Side-chain edits in a minibinder against an Imm1 family immunity protein

The starting design was a 64-residue minibinder that laid one strand and one helix against its target, an Imm1 family immunity protein from Actinomycetes. All structures and outcomes described here were computed, and none was measured in a laboratory.

Target sequence: MLGVITNGNRAMIMAMDEPGDPGQHAVDPGAEGEEGGYRLGNGQVDRYDNSETVPLHVALDVVRELIDHGRRPATVAWHDDRG

Starting binder sequence: MKNSKILKIKPFLDEEKFSKKELRKGLNFVEEILDEYKDFPVSTEILVSEDGSKMYINIEIDLN

Structure prediction before any mutation:
């Protein structure tokens, strides 16, 4: 399953097999700085390094590719949080 | 001094009821809303199954 949380400018994208399992997240290795405003379902608002998120339009393209083709686009890099 | 308004957009998800075309339309609507309200604080939660057959979207926009 894929989860997307956005602050309106960028998005954190997480891919996991089951809730609570470590998985993968999309990365933007050239991005610098950090942003906040990422509101979670429990009301908590997080901050993430921009290298650990992607521009919002990129995240929406990932979701669209899943809907259309059942796969992630090849243009997005992922970090494996499972080690 | 802050009046928060929340615009909840829940596209039509009970996920088994909608075609891929309808899911795309829902996502396009989300894009339009996020672009229209880009100057406002926004909170978006999107969950998608790996095969793209199920989607949940919740958007909360602070229209203060």
């Amino acid at each position: 399953m894929l989860g997307v949380i956005t602050n309106g400018n960028r998005a954190m994208i997480m891919a996991m097999d089951e809730p609570g399992d470590p998985g993968q997240h999309a990365v933007d290795p050239g991005a610098e700085g950090e942003e906040g405003g990422y509101r979670l379902g429990n009301g908590q608002v997080d901050r993430y390094d921009n290298s650990e998120t992607v521009p919002l339009h990129v995240a929406l393209d990932v979701v669209r590719e899943l809907i259309d083709h059942g796969r992630r686009p090849a243009t997005v890099a992922w970090h494996d949080d499972r080690g | 001094m802050k009046n928060s308004k929340i615009l909840k957009i829940k596209p039509f998800l009970d996920e088994e009821k909608f075609s891929k075309k309808e899911l795309r339309k829902g996502l396009n609507f989300v894009e339009e809303i996020l672009d229209e309200y880009k100057d406002f604080p926004v909170s978006t939660e999107i969950l998608v199954s790996e095969d793209g057959s199920k989607m949940y979207i919740n958007i909360e926009i602070d229209l203060n």

The binder's second strand paired with the target's N-terminal strand, with backbone hydrogen bonds from Thr44, Ile46 and Val48 to target Thr6, Val4 and Leu2, respectively. Its first helix covered a hydrophobic stripe of target Leu56, Leu60, Val63 and Ile67. Alongside, binder Arg24 and Glu31 formed salt bridges with target Asp68 and Arg64. Each candidate was made from the running best, initially this design.

The first candidate was Leu23Ile/Glu60Gln. Leu23, in the helix, rested on target Ile67, and Glu60, in the third strand, grazed target Arg39. The pair was predicted to impair binding. The binder could not be placed reliably, so contacts offered no explanation.

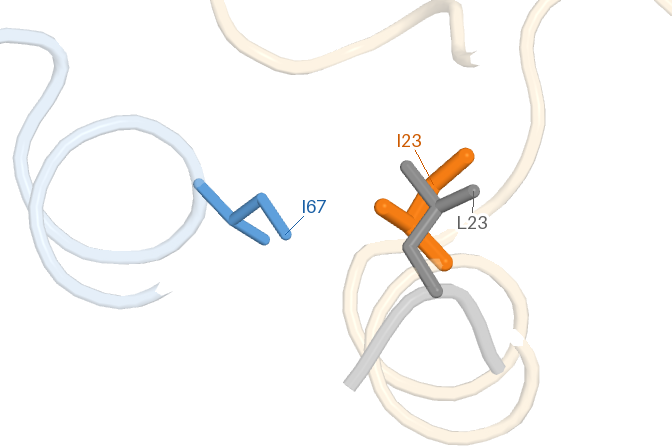
Leu23Ile beside target Ile67, with the old side chain in gray, the new in orange and the target in blue. Only one of the repeated predictions is pictured each time, with dashes for its possible hydrogen bonds; the description keeps to bonds found in a majority of the models.

Thr44Ser removed a methyl group from a strand residue lying against target Thr6. Predicted binding was essentially unchanged. Serine kept the backbone pairing but lost the packing, a loss perhaps offset by new contacts elsewhere, including a salt bridge from binder Glu60 to target Arg39.

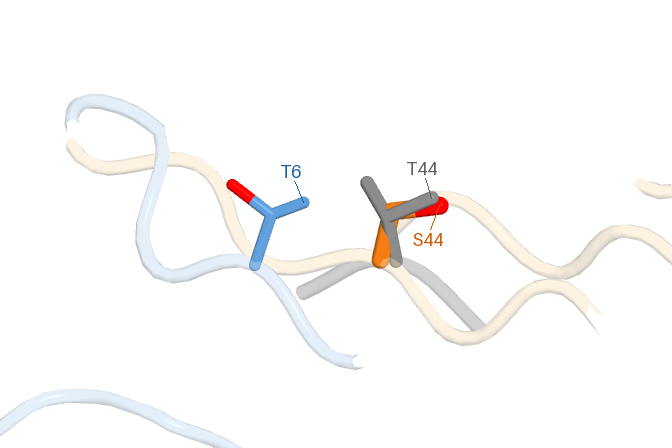
Thr44Ser beside target Thr6.

Asn28Gln/Glu50Trp changed a helix residue that brushed target Arg64 and a loop residue hydrogen-bonded to the backbone of target Met1. The edits had little predicted effect on binding. Trp50 spread over target Met1, Leu2, Ala15, Leu66 and Arg72, but the binder's strand lost packing against target Val4 and Val63, possibly cancelling any gain.

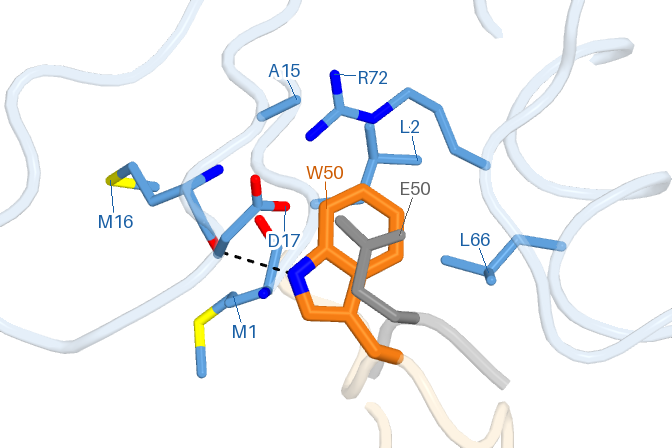
Glu50Trp among target Met1, Leu2, Ala15, Met16, Leu66 and Arg72.

Glu50Asn altered the same loop contact with target Met1 on its own. It was predicted to improve binding and became the running best. Asn50 made the same hydrogen bond, so the reason was not evident, although a shorter, neutral side chain may cost less to withdraw from water.

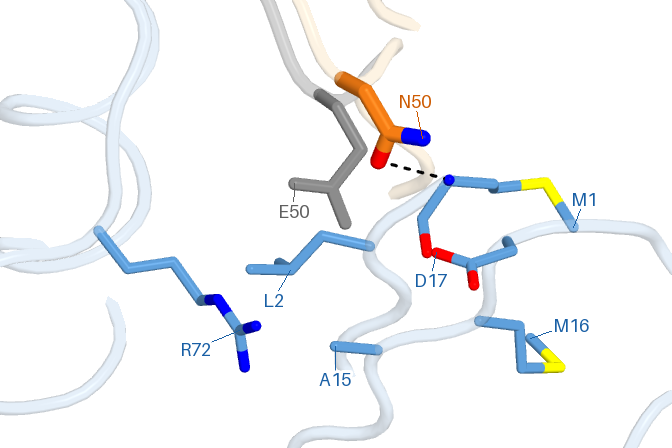
Glu50Asn near target Met1, Leu2, Met16 and Asp17.

Val48Ile enlarged a strand residue nestled against target Val63 and Leu66. No appreciable change in binding was predicted. Ile48 kept the backbone pairing and reached the side chain of target Leu2 while leaving Val63, apparently an even trade.

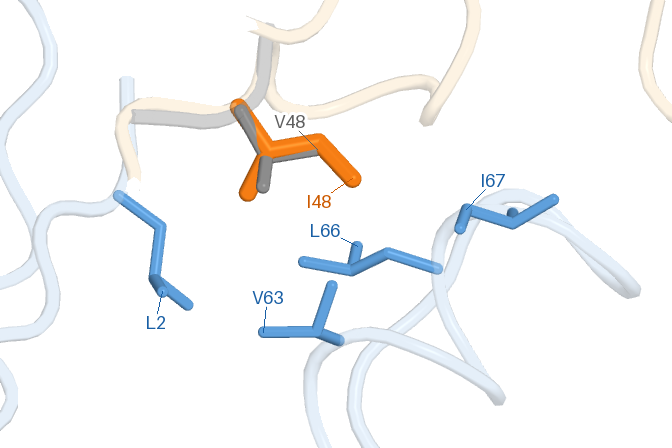
Val48Ile with target Leu2, Val63, Leu66 and Ile67.

The next candidate was Lys20Tyr/Glu45Asp/Gly52Ser. In the helix, Lys20 lay on target Ile67 and hydrogen-bonded to the Asp68 backbone. Strand residue Glu45 skimmed target Val4 and Gly41, and loop residue Gly52 skimmed target Leu66 and Ile67. The combination was predicted to impair binding severely, and no dependable complex emerged. Losing the lysine's contacts or the glycine's flexibility might have contributed, but the edits could not be separated.

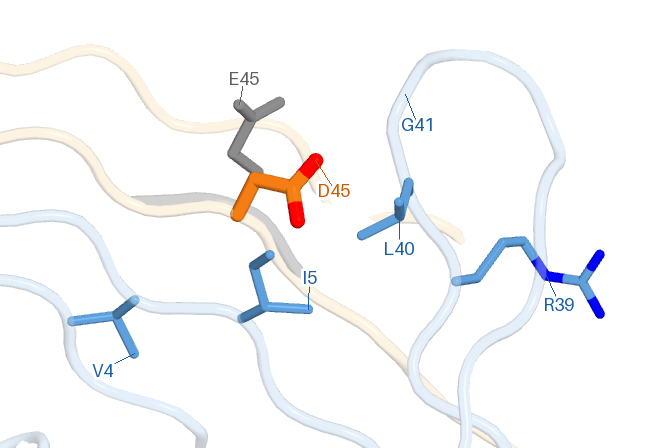
Glu45Asp near target Val4, Ile5, Arg39, Leu40 and Gly41.

Val48Thr put a hydroxyl into the side chain facing target Val63 and Leu66. Predicted binding was impaired. The backbone bond to target Leu2 survived, but the hydrophobic contacts disappeared. Because threonine resembles valine in shape, polarity was the likely cause.

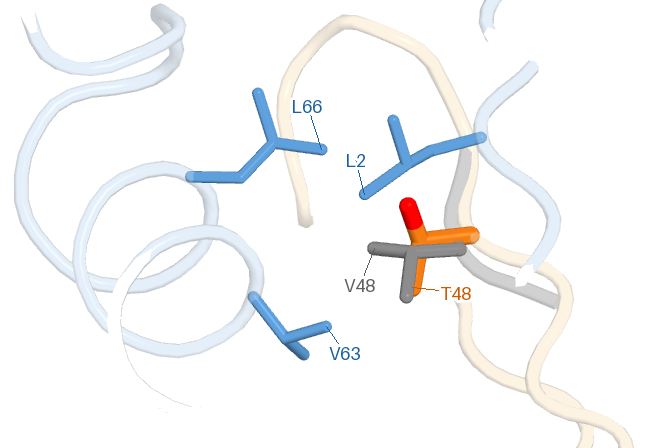
Val48Thr with target Leu2, Val63 and Leu66.

Ser43Gln/Asn50Tyr replaced strand and loop residues that hydrogen-bonded to the target backbone at Arg39 and Met1, respectively. This candidate was predicted to impair binding. Both bonds were lost, although Gln43 still touched Arg39 and Tyr50 formed new bonds to target Met16 and Asp17. As with tryptophan, extra contacts from a large ring at position 50 brought no evident benefit.

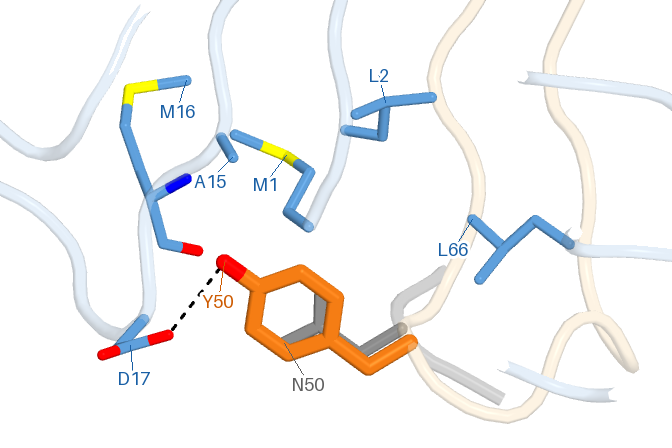
Asn50Tyr near target Met1, Met16 and Asp17.

Arg24Glu/Glu31Met/Met55Arg changed the helix's salt-bridge partners for target Asp68 and Arg64, along with a third-strand methionine resting on target Ile67. A large impairment of binding was predicted, with no reliable placement of the binder. An acid facing Asp68 and a charge beside hydrophobic Ile67 were both plausible causes.

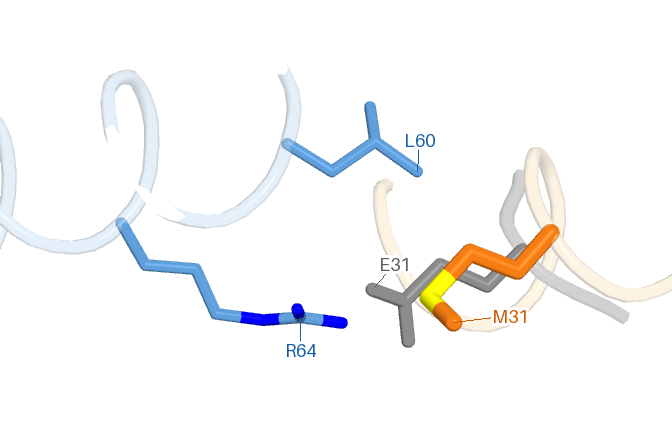
Glu31Met with target Leu60 and Arg64.

Val42Asn/Glu45His involved strand residues with only marginal contacts, the former near target Thr6, Asn7 and Gly37 and the latter near Val4 and Gly41. Binding was predicted to stay about level. His45 met target Ile5 and Leu40 and hydrogen-bonded to the Arg39 backbone, while Asn42 remained peripheral. Why the added contacts did not help was unclear.

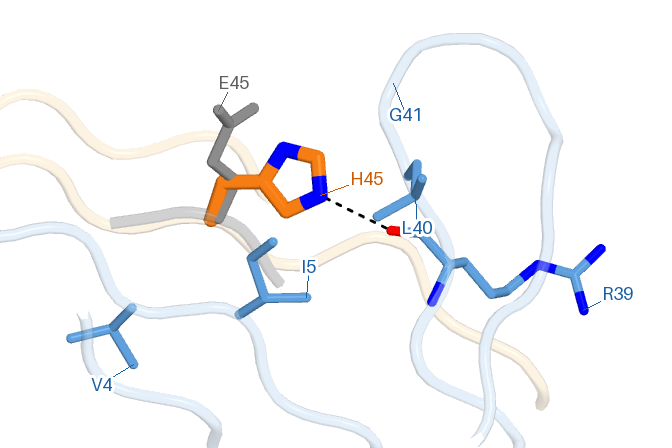
Glu45His beside target Ile5, Arg39 and Leu40.

Val42Ala/Asp51Ala trimmed that same valine and a loop aspartate at the fringe of target Leu66 and Gly70. Together they impaired predicted binding. Ala51 made no lasting contact, and binder Val48 lost its packing against target Val63, suggesting an indirect effect on how the strand sat.

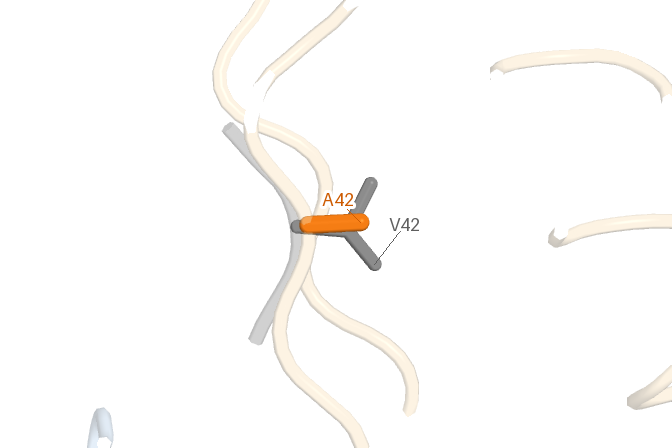
Val42Ala, with no target residue close enough to be drawn.

In Ile46Val/Ser49Pro, the original isoleucine paired with target Val4, and the loop serine lightly touched target Leu66. The edits were predicted to impair binding. Val46 kept the pairing, but binder Ser43 lost its hydrogen bond to target Arg39, and binder Val48 again left target Val63. Either a rigid proline at the strand's end or a smaller side chain within it could have shifted the strand.

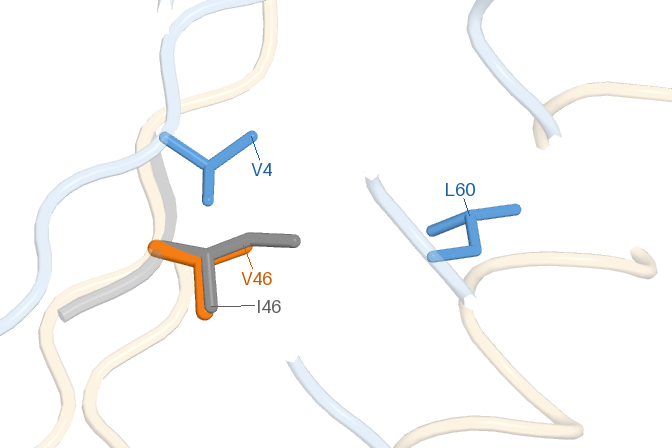
Ile46Val with target Val4 and Leu60.

Arg24Glu/Glu31Trp returned to the helix residues bridging to target Asp68 and Arg64. The prediction was for impaired binding. Trp31 lay across target Leu56, His57 and Leu60, whereas Glu24 sat close to the like-charged Asp68. Turning an attraction into a repulsion probably outweighed the added packing, though neither edit was tested alone.

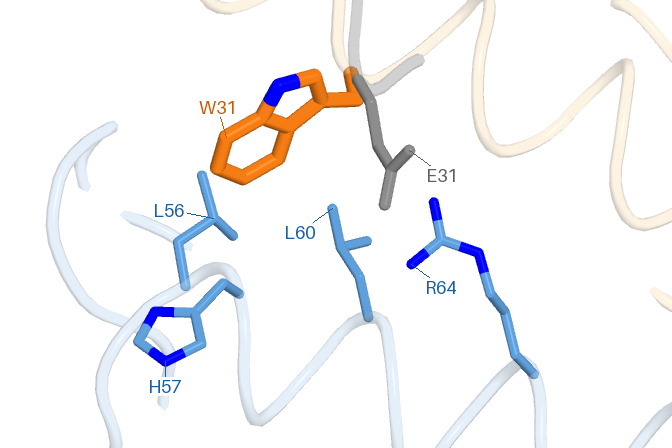
Glu31Trp with target Leu56, His57, Leu60 and Arg64.

Pro11Met/Leu34Val combined a first-strand position lacking persistent target contact with a helix residue touching target Leu56. Predicted binding improved, and both edits were carried forward. Val34 contacted target Gly8 as well as Leu56, and binder Val42 gained a backbone bond to Gly8, although Ser43 lost its bond to target Arg39. The smaller valine may have let the strand pairing extend, but an indirect contribution from Met11 remained possible.

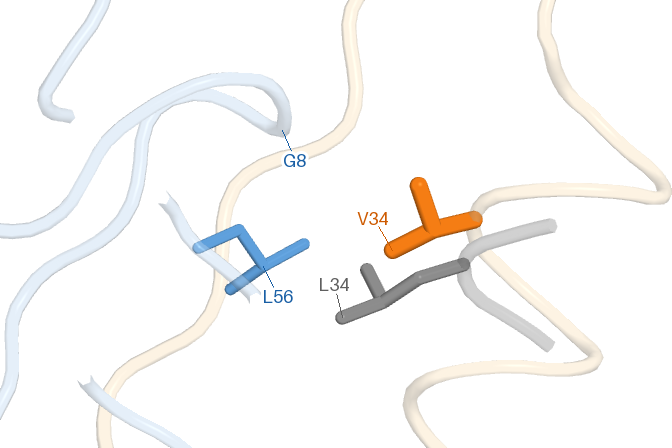
Leu34Val with target Gly8 and Leu56.

Thr44Ser/Val48Ile joined two earlier edits, at residues lying against target Thr6 and against target Val63 and Leu66. The pair was predicted to improve binding and became the running best. Ile48 now reached target Leu2 without giving up Val63 or Leu66, Ser44 kept its backbone pairing, and binder Leu27 and Ile46 gained packing against target Leu60 and Val4. Each edit had been neutral alone, so the benefit probably depended on their combination or on the intervening edits.

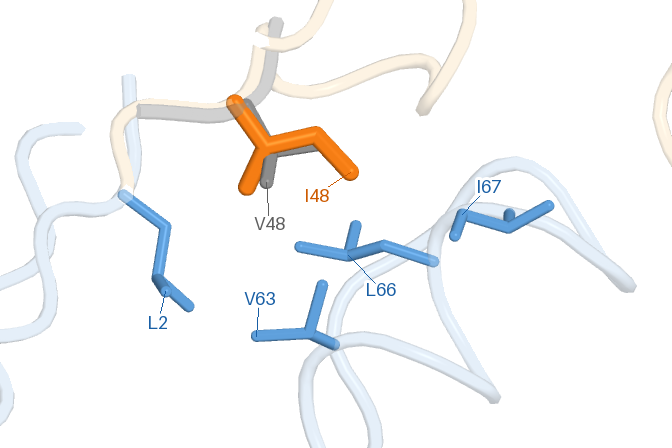
Val48Ile among target Leu2, Val63, Leu66 and Ile67.

Glu31Ala/Leu47Tyr/Glu60Thr replaced the glutamates then salt-bridged to target Arg64 and Arg39, plus a strand leucine touching target Met1. These edits were predicted to improve binding and were kept. Tyr47 covered target Met1 and Gly3, Thr60 stayed against Arg39, and Ala31 only grazed Leu60. Binder Glu45 and Ile46 also gained contacts with target Leu40 and Val63. The ring may have filled the space above the glycine, which has no side chain, but its contribution was not isolated. Neither salt bridge appeared essential in this setting.

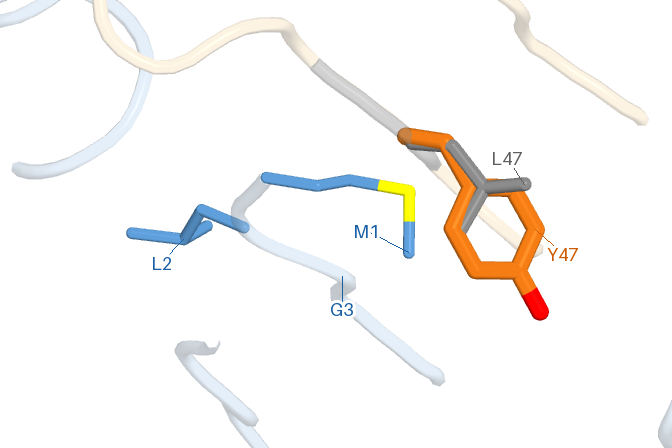
Leu47Tyr with target Met1, Leu2 and Gly3.

That candidate was the best overall, carrying Pro11Met/Glu31Ala/Leu34Val/Thr44Ser/Leu47Tyr/Val48Ile/Glu50Asn/Glu60Thr. Its interface was modelled with confidence, and its predicted binding was greatly improved over the start.

Final binder sequence: MKNSKILKIKMFLDEEKFSKKELRKGLNFVAEIVDEYKDFPVSSEIYISNDGSKMYINITIDLN

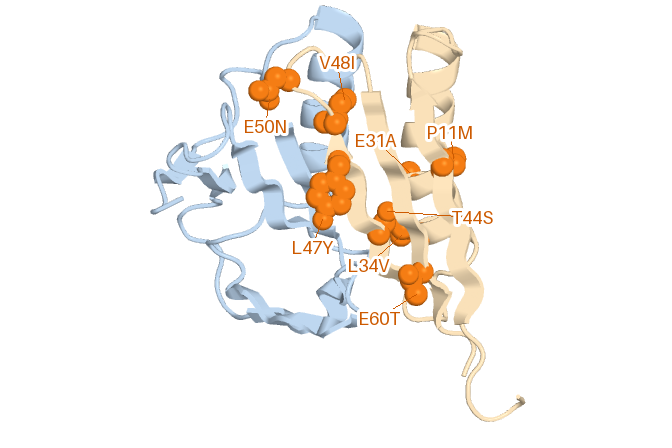
The whole final complex, with the target in pale blue, the binder in pale orange and side chains that differ from the start as orange spheres.

Overall, the predictions favored a binder strand whose backbone paired at positions 42, 44, 46 and 48 with target Gly8, Thr6, Val4 and Leu2. They favored hydrophobic side chains at 46 and 48, both isoleucine in the best design, reaching target Val63 and its neighbors, and a small neutral amide at 50 beside target Met1. Serine at 44 and tyrosine at 47 were favored within combined edits. In the helix, Leu23, Leu27 and a compact Val34 covered the target's hydrophobic stripe, with binder Lys20 and third-strand Met55 adding to the cover of Ile67. A positive Arg24 faced target Asp68, whereas the acids at binder positions 31 and 60 were dispensable. The predictions argued against a polar side chain at 48 and, less certainly because the edits came in groups, against an acid at 24, arginine at 55 and proline at 49.